# A two-helix minibinder on a DUF2087 protein

The starting design is a 70-residue minibinder whose two helices lie against a DUF2087 domain-containing protein from Xanthomonadaceae.

Target sequence: MTWRTPSSLKWLIVNYSRLQGEVMLLERQSAESDRQAAEHRRLWEDAKRNLQAIECTLGMHEIKVDPEDIEQVQPHVNKPMYRHGAMTRKILTTLKSAQGWMSTGDVVRHVTGHTYENTDHELYEKIRRSFRNRMRAMVAKGQVERPPSGGYREHTLWRLPQRDD

Starting binder: MEDLSIEELEDKVFDIFFDLRDMKEDLSRMIESGEYSSEEIRKEFREIRKVFKENMELIRKLIEKYKERS

Folding the sequences together gives this model.
């Protein structure tokens, strides 16, 4: 019995591995930056301690360190919009900009750049199905709507809910 | 928690993969902006690693189901 890996699964495994490597590199670079900052801070603290020791030995007046050199770092920013779930937000933004109904293929192209023409067909259909299923879940939550009754449409269409005036 | 079909599992795995791409892009922007503390950045790395681990477990299950079918 012979098993062959589907092309869509091969694509996923390769791209999963690439993405994981990119995140690991980003983390390593961030940690190196933190170590360099800590080393500079340690060297500064040592210099300050040595100067104070010299002052005490010689009986000199107190040397003052500028507090702003120590407390200059701003600790935070209130920017929560860079969190997981960004794909749902991109879908909603895409549908908001549309002037009418969008097909699943149109949404996929706008959000991912993948089209039927530029992507392996098996892979494309899995991407398209993933987006369709996500948008169906969004319909259940009232975030997206489908066309009024018609049930047997060739193309699945999506838009933001319209207000009833 | 429940036994998912191959199609349901595929959909979930791809959905999470695209979320991971967005999380990485967001994290890169957070770091480049300089507006976040080291602890906030480390927290985001822990979150993205957790999602990677969950998605890998689903990928393993998907591979097992393909092997059973063949």
């Amino acid at each position: 019995m012979t098993w062959r890996t589907p092309s869509s699964l091969k694509w996923l495994i390769v791209n999963y591995s690439r993405l994981q490597g990119e995140v690991m590199l980003l983390e390593r670079q961030s940690a190196e930056s933190d170590r360099q900052a800590a080393e500079h801070r340690r060297l500064w603290e040592d210099a300050k301690r040595n100067l104070q020791a010299i002052e005490c030995t010689l009986g000199m007046h107190e040397i003052k360190v500028d507090p702003e050199d120590i407390e200059q770092v701003q600790p935070h920013v209130n920017k929560p919009m860079y969190r997981h779930g960004a794909m749902t937000r991109k879908i909603l933004t895409t549908l908001k900009s549309a002037q009418g109904w969008m097909s699943t293929g149109d949404v996929v192209r706008h959000v991912t750049g993948h089209t039927y023409e530029n992507t392996d067909h098996e892979l494309y259909e899995k991407i398209r199905r993933s987006f369709r299923n996500r948008m169906r879940a969004m319909v259940a939550k009232g975030q997206v709507e489908r066309p009024p009754s018609g049930g047997y449409r060739e193309h699945t269409l999506w838009r933001l809910p319209q207000r009833d005036d | 928690m429940e036994d998912l079909s191959i199609e349901e599992l595929e959909d979930k795995v791809f959905d999470i993969f695209f979320d991971l791409r967005d999380m990485k892009e967001d994290l890169s922007r957070m770091i480049e902006s300089g507006e976040y503390s080291s602890e906030e950045i480390r927290k985001e790395f822990r979150e993205i690693r957790k999602v990677f681990k969950e998605n890998m477990e689903l990928i393993r299950k998907l591979i097992e189901k393909y092997k059973e079918r063949s």

The binder's first helix presents F14, F17 and F18 to a largely hydrophobic surface, while nearby acidic residues pair with target K90, K126, R129 and R134. Its second helix follows the target helix bearing Y16, V23 and E27, ending beside target W3.

All structures and outcomes here are computed, with each sequence change judged by how a structure prediction model rates the interface. Each step mutates the best design so far and is compared with it.

## The aromatic faces of the two helices

In step 1, the F45H/R49Y variant is predicted to bind far less tightly than the starting design. Binder F45 had rested on target V23, L26 and E27, with R49 forming a salt bridge to E27. The variant has no reliable pose, perhaps because it gives up both a nonpolar ring and a complementary charge.

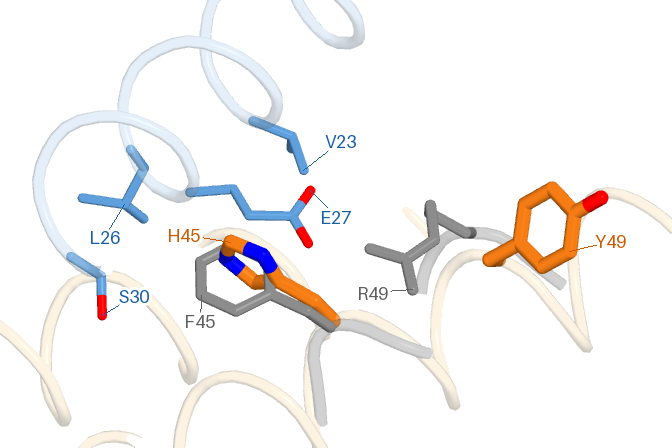
F45H/R49Y overlaid on the earlier pose near target V23, L26, E27 and S30, with old side chains gray, new ones orange and target residues blue. Dashes in these pictures mark polar contacts in a single prediction; only those that persist from model to model count as bonds in the text.

Carrying F18L/I59A in step 2, the binder is expected to bind much worse. Binder F18 had covered target M87 and I127, and I59 had met target L12 and Y16. Both replacements are hydrophobic but smaller, so lost packing could explain why the model finds no convincing placement.

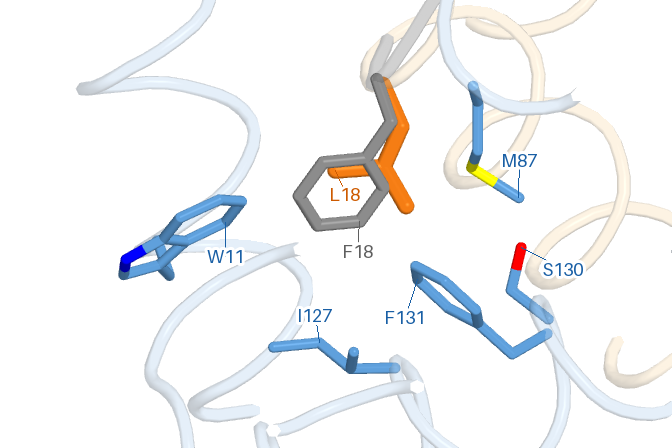
F18L beside target W11, M87, I127, S130 and F131.

Step 3, F18K/D26S/I63V, shows far poorer predicted binding. Lysine brings a charge to binder F18's nonpolar site, serine shortens a side chain that lay against target Y82, and valine trims one that only grazed the target. The charge is a natural suspect, but the pose is too uncertain to check.

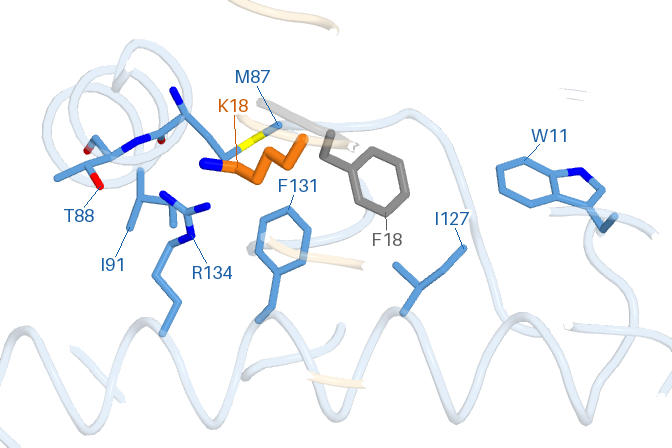
F18K overlaid on the earlier pose near target W11, M87, I127 and F131.

The F17R/R29K/F45K variant of step 4 is predicted to bind far less tightly. Binder F17 had nestled among target W11, L12, N15, Y16 and L19, whereas R29 had no consistent partner. Exchanging two packed rings for positive charges probably suits neither site, and no dependable pose emerges. The starting design remains the best so far.

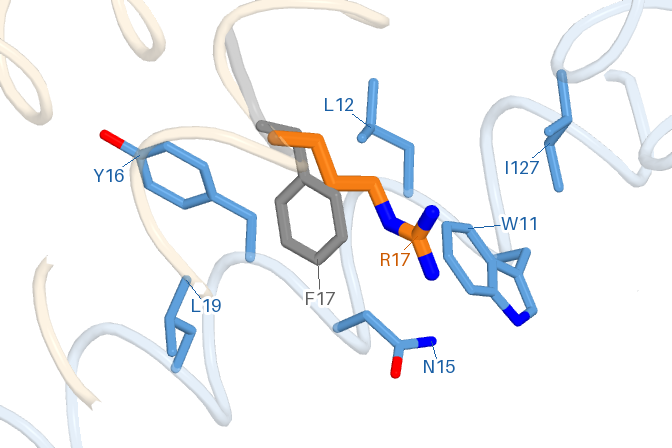
F17R overlaid on the earlier pose near target W11, L12, N15, Y16 and L19.

## The polar rim and the surface around target Y16

With D11E/D26E in step 5, the binder is expected to bind about as well as before. The longer binder E11 keeps a hydrogen bond to target N133 but loses the salt bridge to R129, and binder E26 only brushes target M81 and Y82. A new salt bridge from binder E35 to target K79 may compensate. Neither mutation is kept.

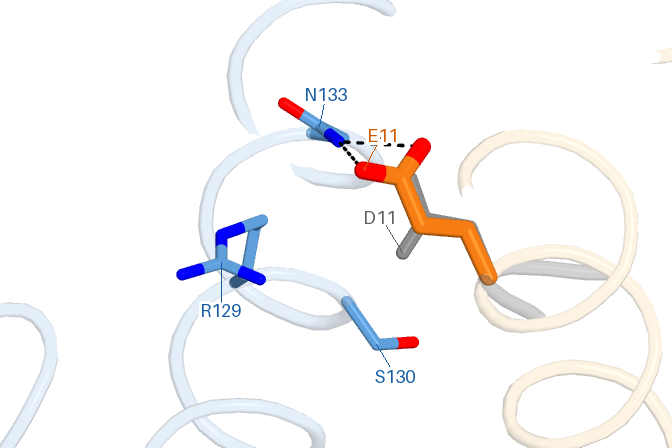
D11E beside target R129, S130 and N133.

Step 6, I31V/M56K, shows better predicted binding. Binder V31 retains the contact with target L26 and adds S30. Binder K56 lies against target Y16 as methionine did, plausibly using its hydrocarbon stem while its charge stays in water. Which mutation helps is unresolved, and both are carried forward.

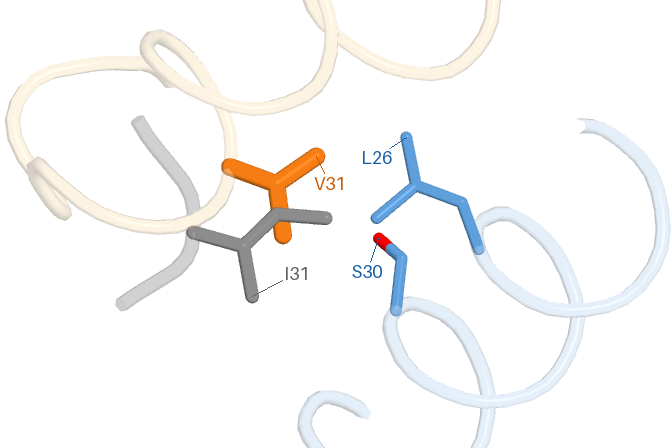
I31V beside target L26 and S30.

In step 7, the E44Q/F52L variant is predicted to bind about as tightly as the best design so far. Binder Q44 lets go of target Y82. Binder L52 loses target L19 but preserves packing on Y16, Q20 and V23, along with the backbone hydrogen bond to Y16. A ring appears unnecessary here, though the pair is not adopted.

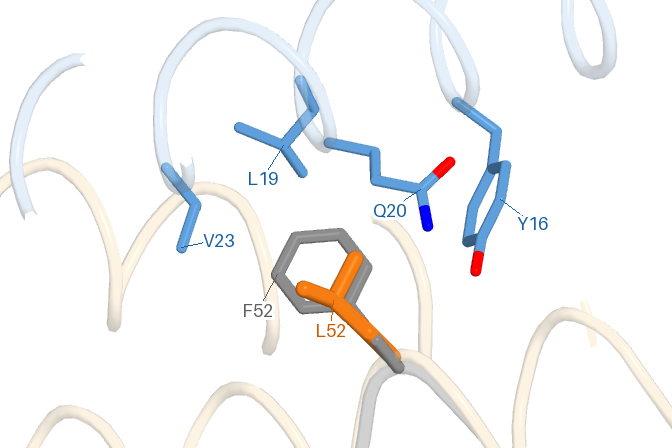
F52L beside target Y16, L19, Q20 and V23.

Carrying D22G/F52L in step 8, the binder is expected to bind better, and this becomes the best design so far. Binder L52 behaves as in step 7. Glycine gives up binder D22's packing on target A86 and its hydrogen bond to the M87 backbone. Nearby, binder L20 gains target L19, and binder D26 shifts from target Y82 to M81. Removing a side chain may let the helix settle differently, although D22G is never tested alone.

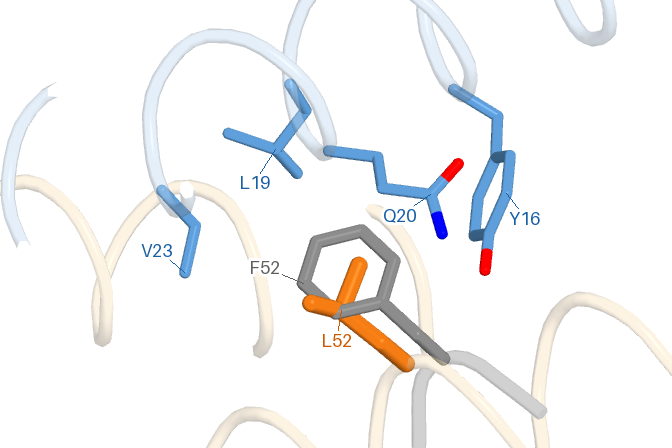
F52L among target Y16, L19, Q20 and V23.

Step 9, R49H/I59V, shows poorer predicted binding and is dropped. Binder H49 offers target E27 a hydrogen bond in place of a salt bridge. The shorter binder V59 leaves target L12 and Y16 and merely skims I13. Weaker charge pairing or looser packing could each contribute.

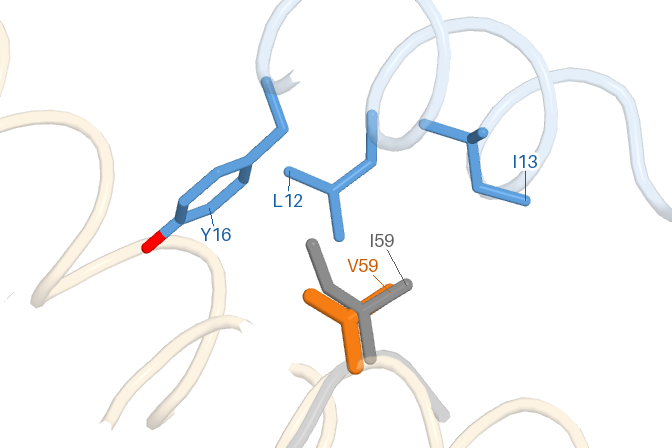
I59V beside target L12, I13 and Y16.

The F14D/I59Q/I63A variant of step 10 is predicted to bind far less tightly and has no trustworthy pose. Binder F14 had sat among target W11, L12, L123 and K126, while I59 and I63 covered target L9, L12, I13 and Y16. Charged, polar and very small replacements probably leave this hydrophobic stretch poorly matched.

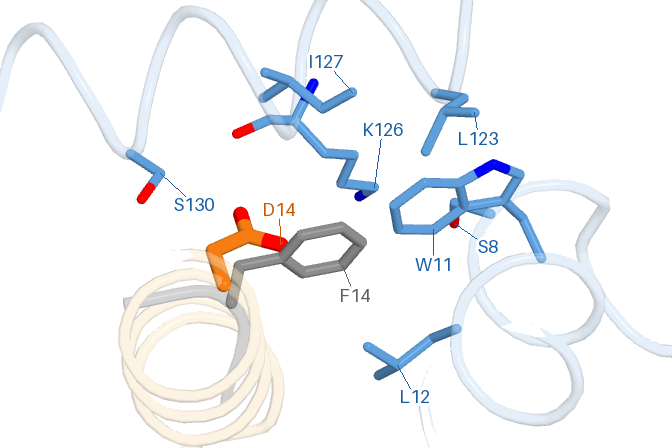
F14D overlaid on the earlier pose near target W11, L12, L123, K126 and I127.

With S38N/L52F in step 11, the binder is expected to bind like the best design so far, which stays in place. Binder N38 keeps the hydrogen bond to target D34 and adds packing there. The restored binder F52 regains target L19 as binder F17 and L20 lose it. This trade fits the idea that leucine and phenylalanine serve similarly at position 52.

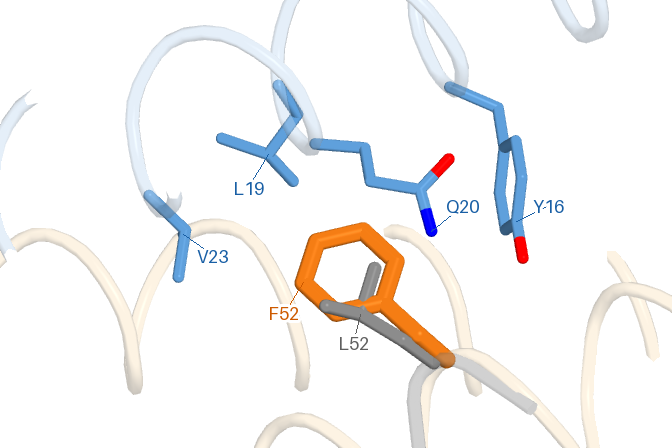
L52F beside target Y16, L19, Q20 and V23.

## Along the first helix and its neighbours

Step 12, E25I/L27W/E44I, shows far poorer predicted binding, with no credible placement. Isoleucine cannot maintain binder E25's salt bridge to target K90. Tryptophan may crowd the spot where binder L27 met target L26 and M81, and binder E44, also on M81, loses its charge. Added hydrophobicity is no guarantee of a better fit.

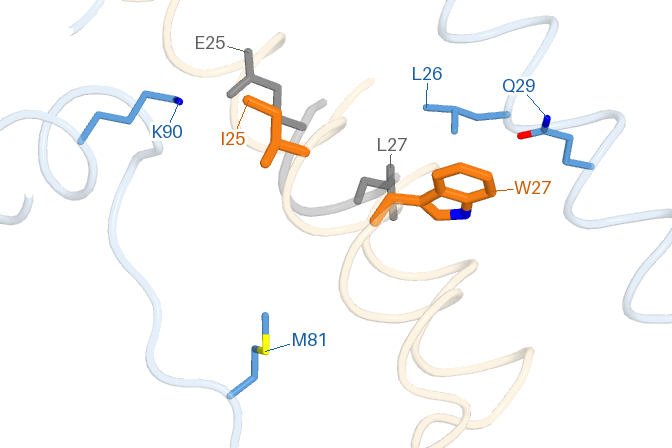
L27W and E25I beside target L26, Q29, M81 and K90.

In step 13, the E10L/E40H variant is predicted to bind less tightly and is set aside. Binder L10 still touches target K126 but cannot form glutamate's salt bridge. Binder H40 gains packing on target N78, which seems insufficient to offset that loss and others elsewhere.

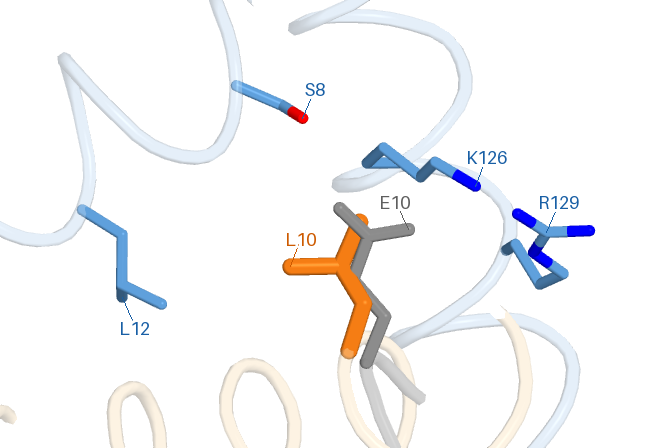
E10L beside target S8, L12, K126 and R129.

Carrying E7K/D26E/N55L in step 14, the binder is expected to bind better, and all three mutations are retained. Binder E26 keeps aspartate's salt bridge to target R89 while moving from M81 to A86. Binder L55 gives target Y16 a nonpolar neighbour in place of an amide, which may help. Binder K7 rests on target R129 despite their like charges. D26E also appeared in the neutral step 5, and these contacts do not settle the source of the gain.

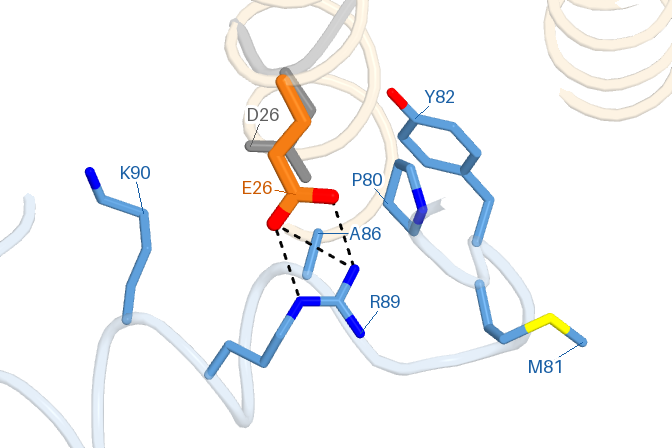
D26E beside target M81, Y82, A86, R89 and K90.

Step 15, F18H/M23L/L52H, shows far poorer predicted binding. Binder F18 had been enclosed by target M87, T112, I127 and F131, M23 had touched target Y82, and L52 had covered target Y16, Q20 and V23. Histidine may be too polar for either hydrophobic site, though the uncertain pose reveals no new contacts.

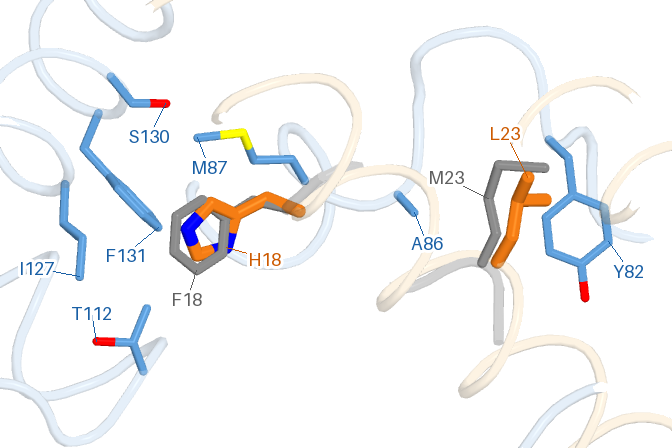
F18H/M23L overlaid on the earlier pose near target Y82, A86, M87, T112, I127 and F131.

The F14G/L52Y variant of step 16 is predicted to bind far less tightly, and the model cannot place it with confidence. Glycine removes the binder ring wedged among target W11, L12, L123, K126 and I127. Since phenylalanine is tolerated at binder position 52, any cost from tyrosine would probably come from its hydroxyl. The step 14 design stays.

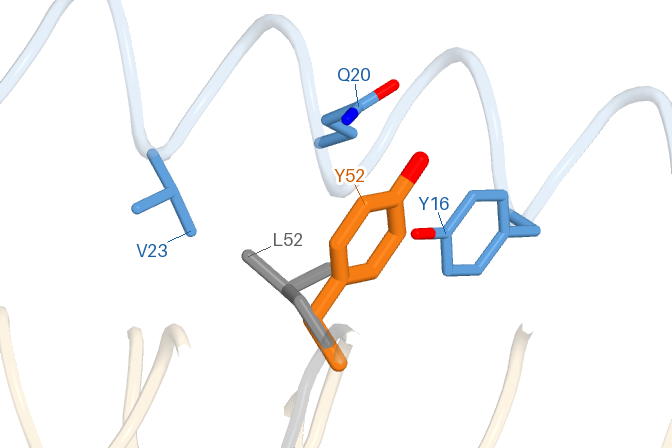
L52Y overlaid on the earlier pose near target Y16, Q20 and V23.

## Around the turn between the helices

With E35P/E40Q in step 17, the binder is expected to bind better, giving a new best design so far. Neither binder glutamate had a lasting partner. Now P35 rests on target V77 and Q40 lightly meets target M81, while binder F45 gains target S30. Proline may stiffen the loop as well as supply nonpolar surface, but the mutations' effects are not separated.

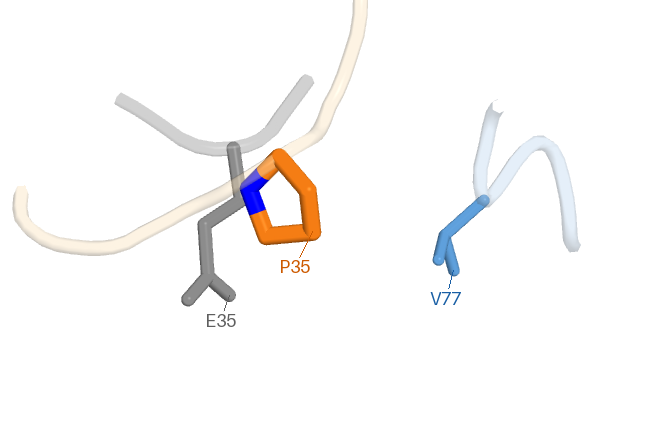
E35P beside target V77.

Step 18, R21H/M30L, shows essentially unchanged predicted binding and is not carried forward. Binder H21 touches target L19 as arginine did, suggesting that this contact needs no positive charge. Binder L30 picks up target M81 without evident benefit.

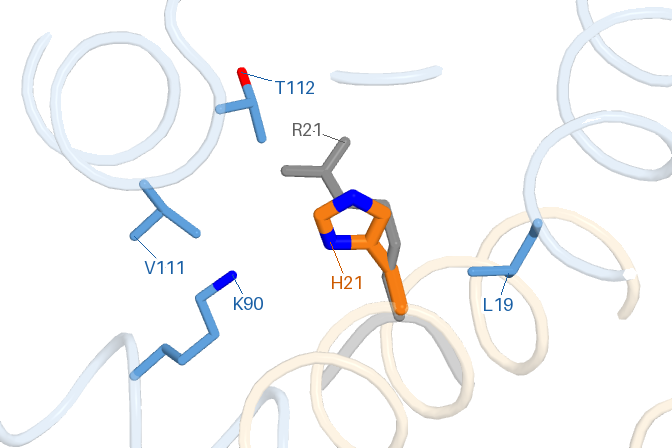
R21H beside target L19, K90, V111 and T112.

In step 19, the D11S/I41L/E44R variant is predicted to bind far less tightly and is discarded. Binder S11 hydrogen-bonds to target N133, but the salt bridges from binder positions 10 and 11 to target R129 both disappear. Binder R44 leaves target M81 and Y82 for glancing contact with V77, N78 and the like-charged K79. Binder L41, like isoleucine, scarcely reaches target S30. Steps 5 and 7 each tolerated a loss at position 11 or 44, so the combination or the charge reversal may matter.

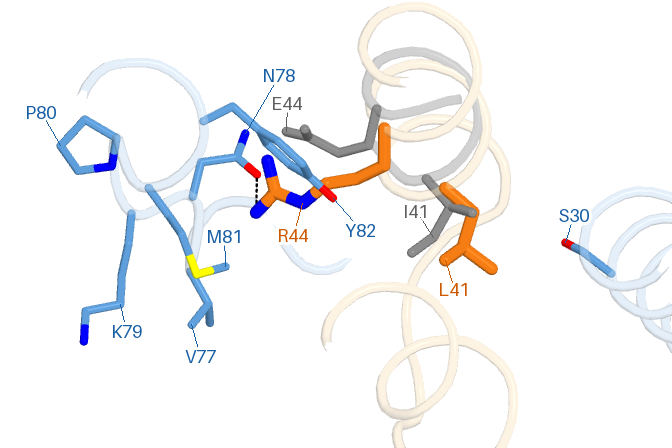
E44R and I41L near target S30, V77, K79, M81 and Y82.

## What this target wants from a binder

The best design overall comes from step 17 and carries E7K/D22G/D26E/I31V/E35P/E40Q/F52L/N55L/M56K. Its modelled interface is confident, and it is predicted to bind far better than the starting design.

Final binder: MEDLSIKELEDKVFDIFFDLRGMKEELSRMVESGPYSSEQIRKEFREIRKVLKELKELIRKLIEKYKERS

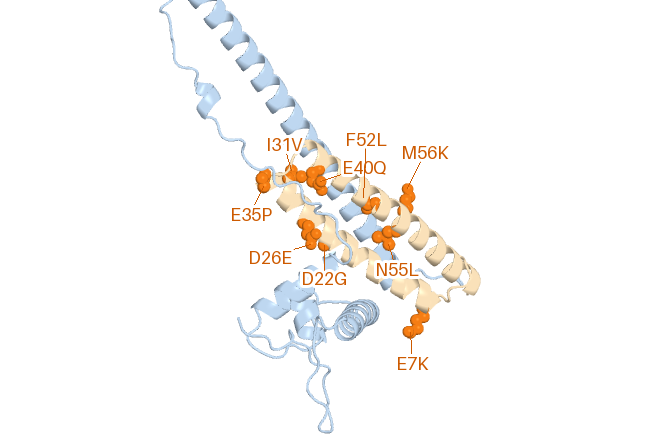
The whole final complex, with the target pale blue, the binder pale orange and side chains that differ from the start as orange spheres.

The predictions favor large hydrophobic side chains at binder positions 14, 17, 18 and 45. Phenylalanines there cover the target's W11/L12/L19 surface, M87/I127/F131 patch and V23/L26 patch. Every variant replacing one fares far worse, although each also carries other mutations. Around target Y16, the predictions favor leucine or phenylalanine at binder position 52 and full-sized I59, with L55 and K56 fitting alongside.

At the rim, they favor complementary charges: binder E10 and D11 by target K126 and R129, D15 and D19 by target R134, E25 by target K90, an acid at 26 by target R89, and R49 by target E27. The gains come with changes around this framework, including glycine at binder position 22, valine at 31 and proline at 35.

The predictions argue against shrinking the central hydrophobic side chains or making them polar. They also discourage combinations that trade rim salt bridges for nonpolar bulk or bring arginine to binder position 44, close to target K79.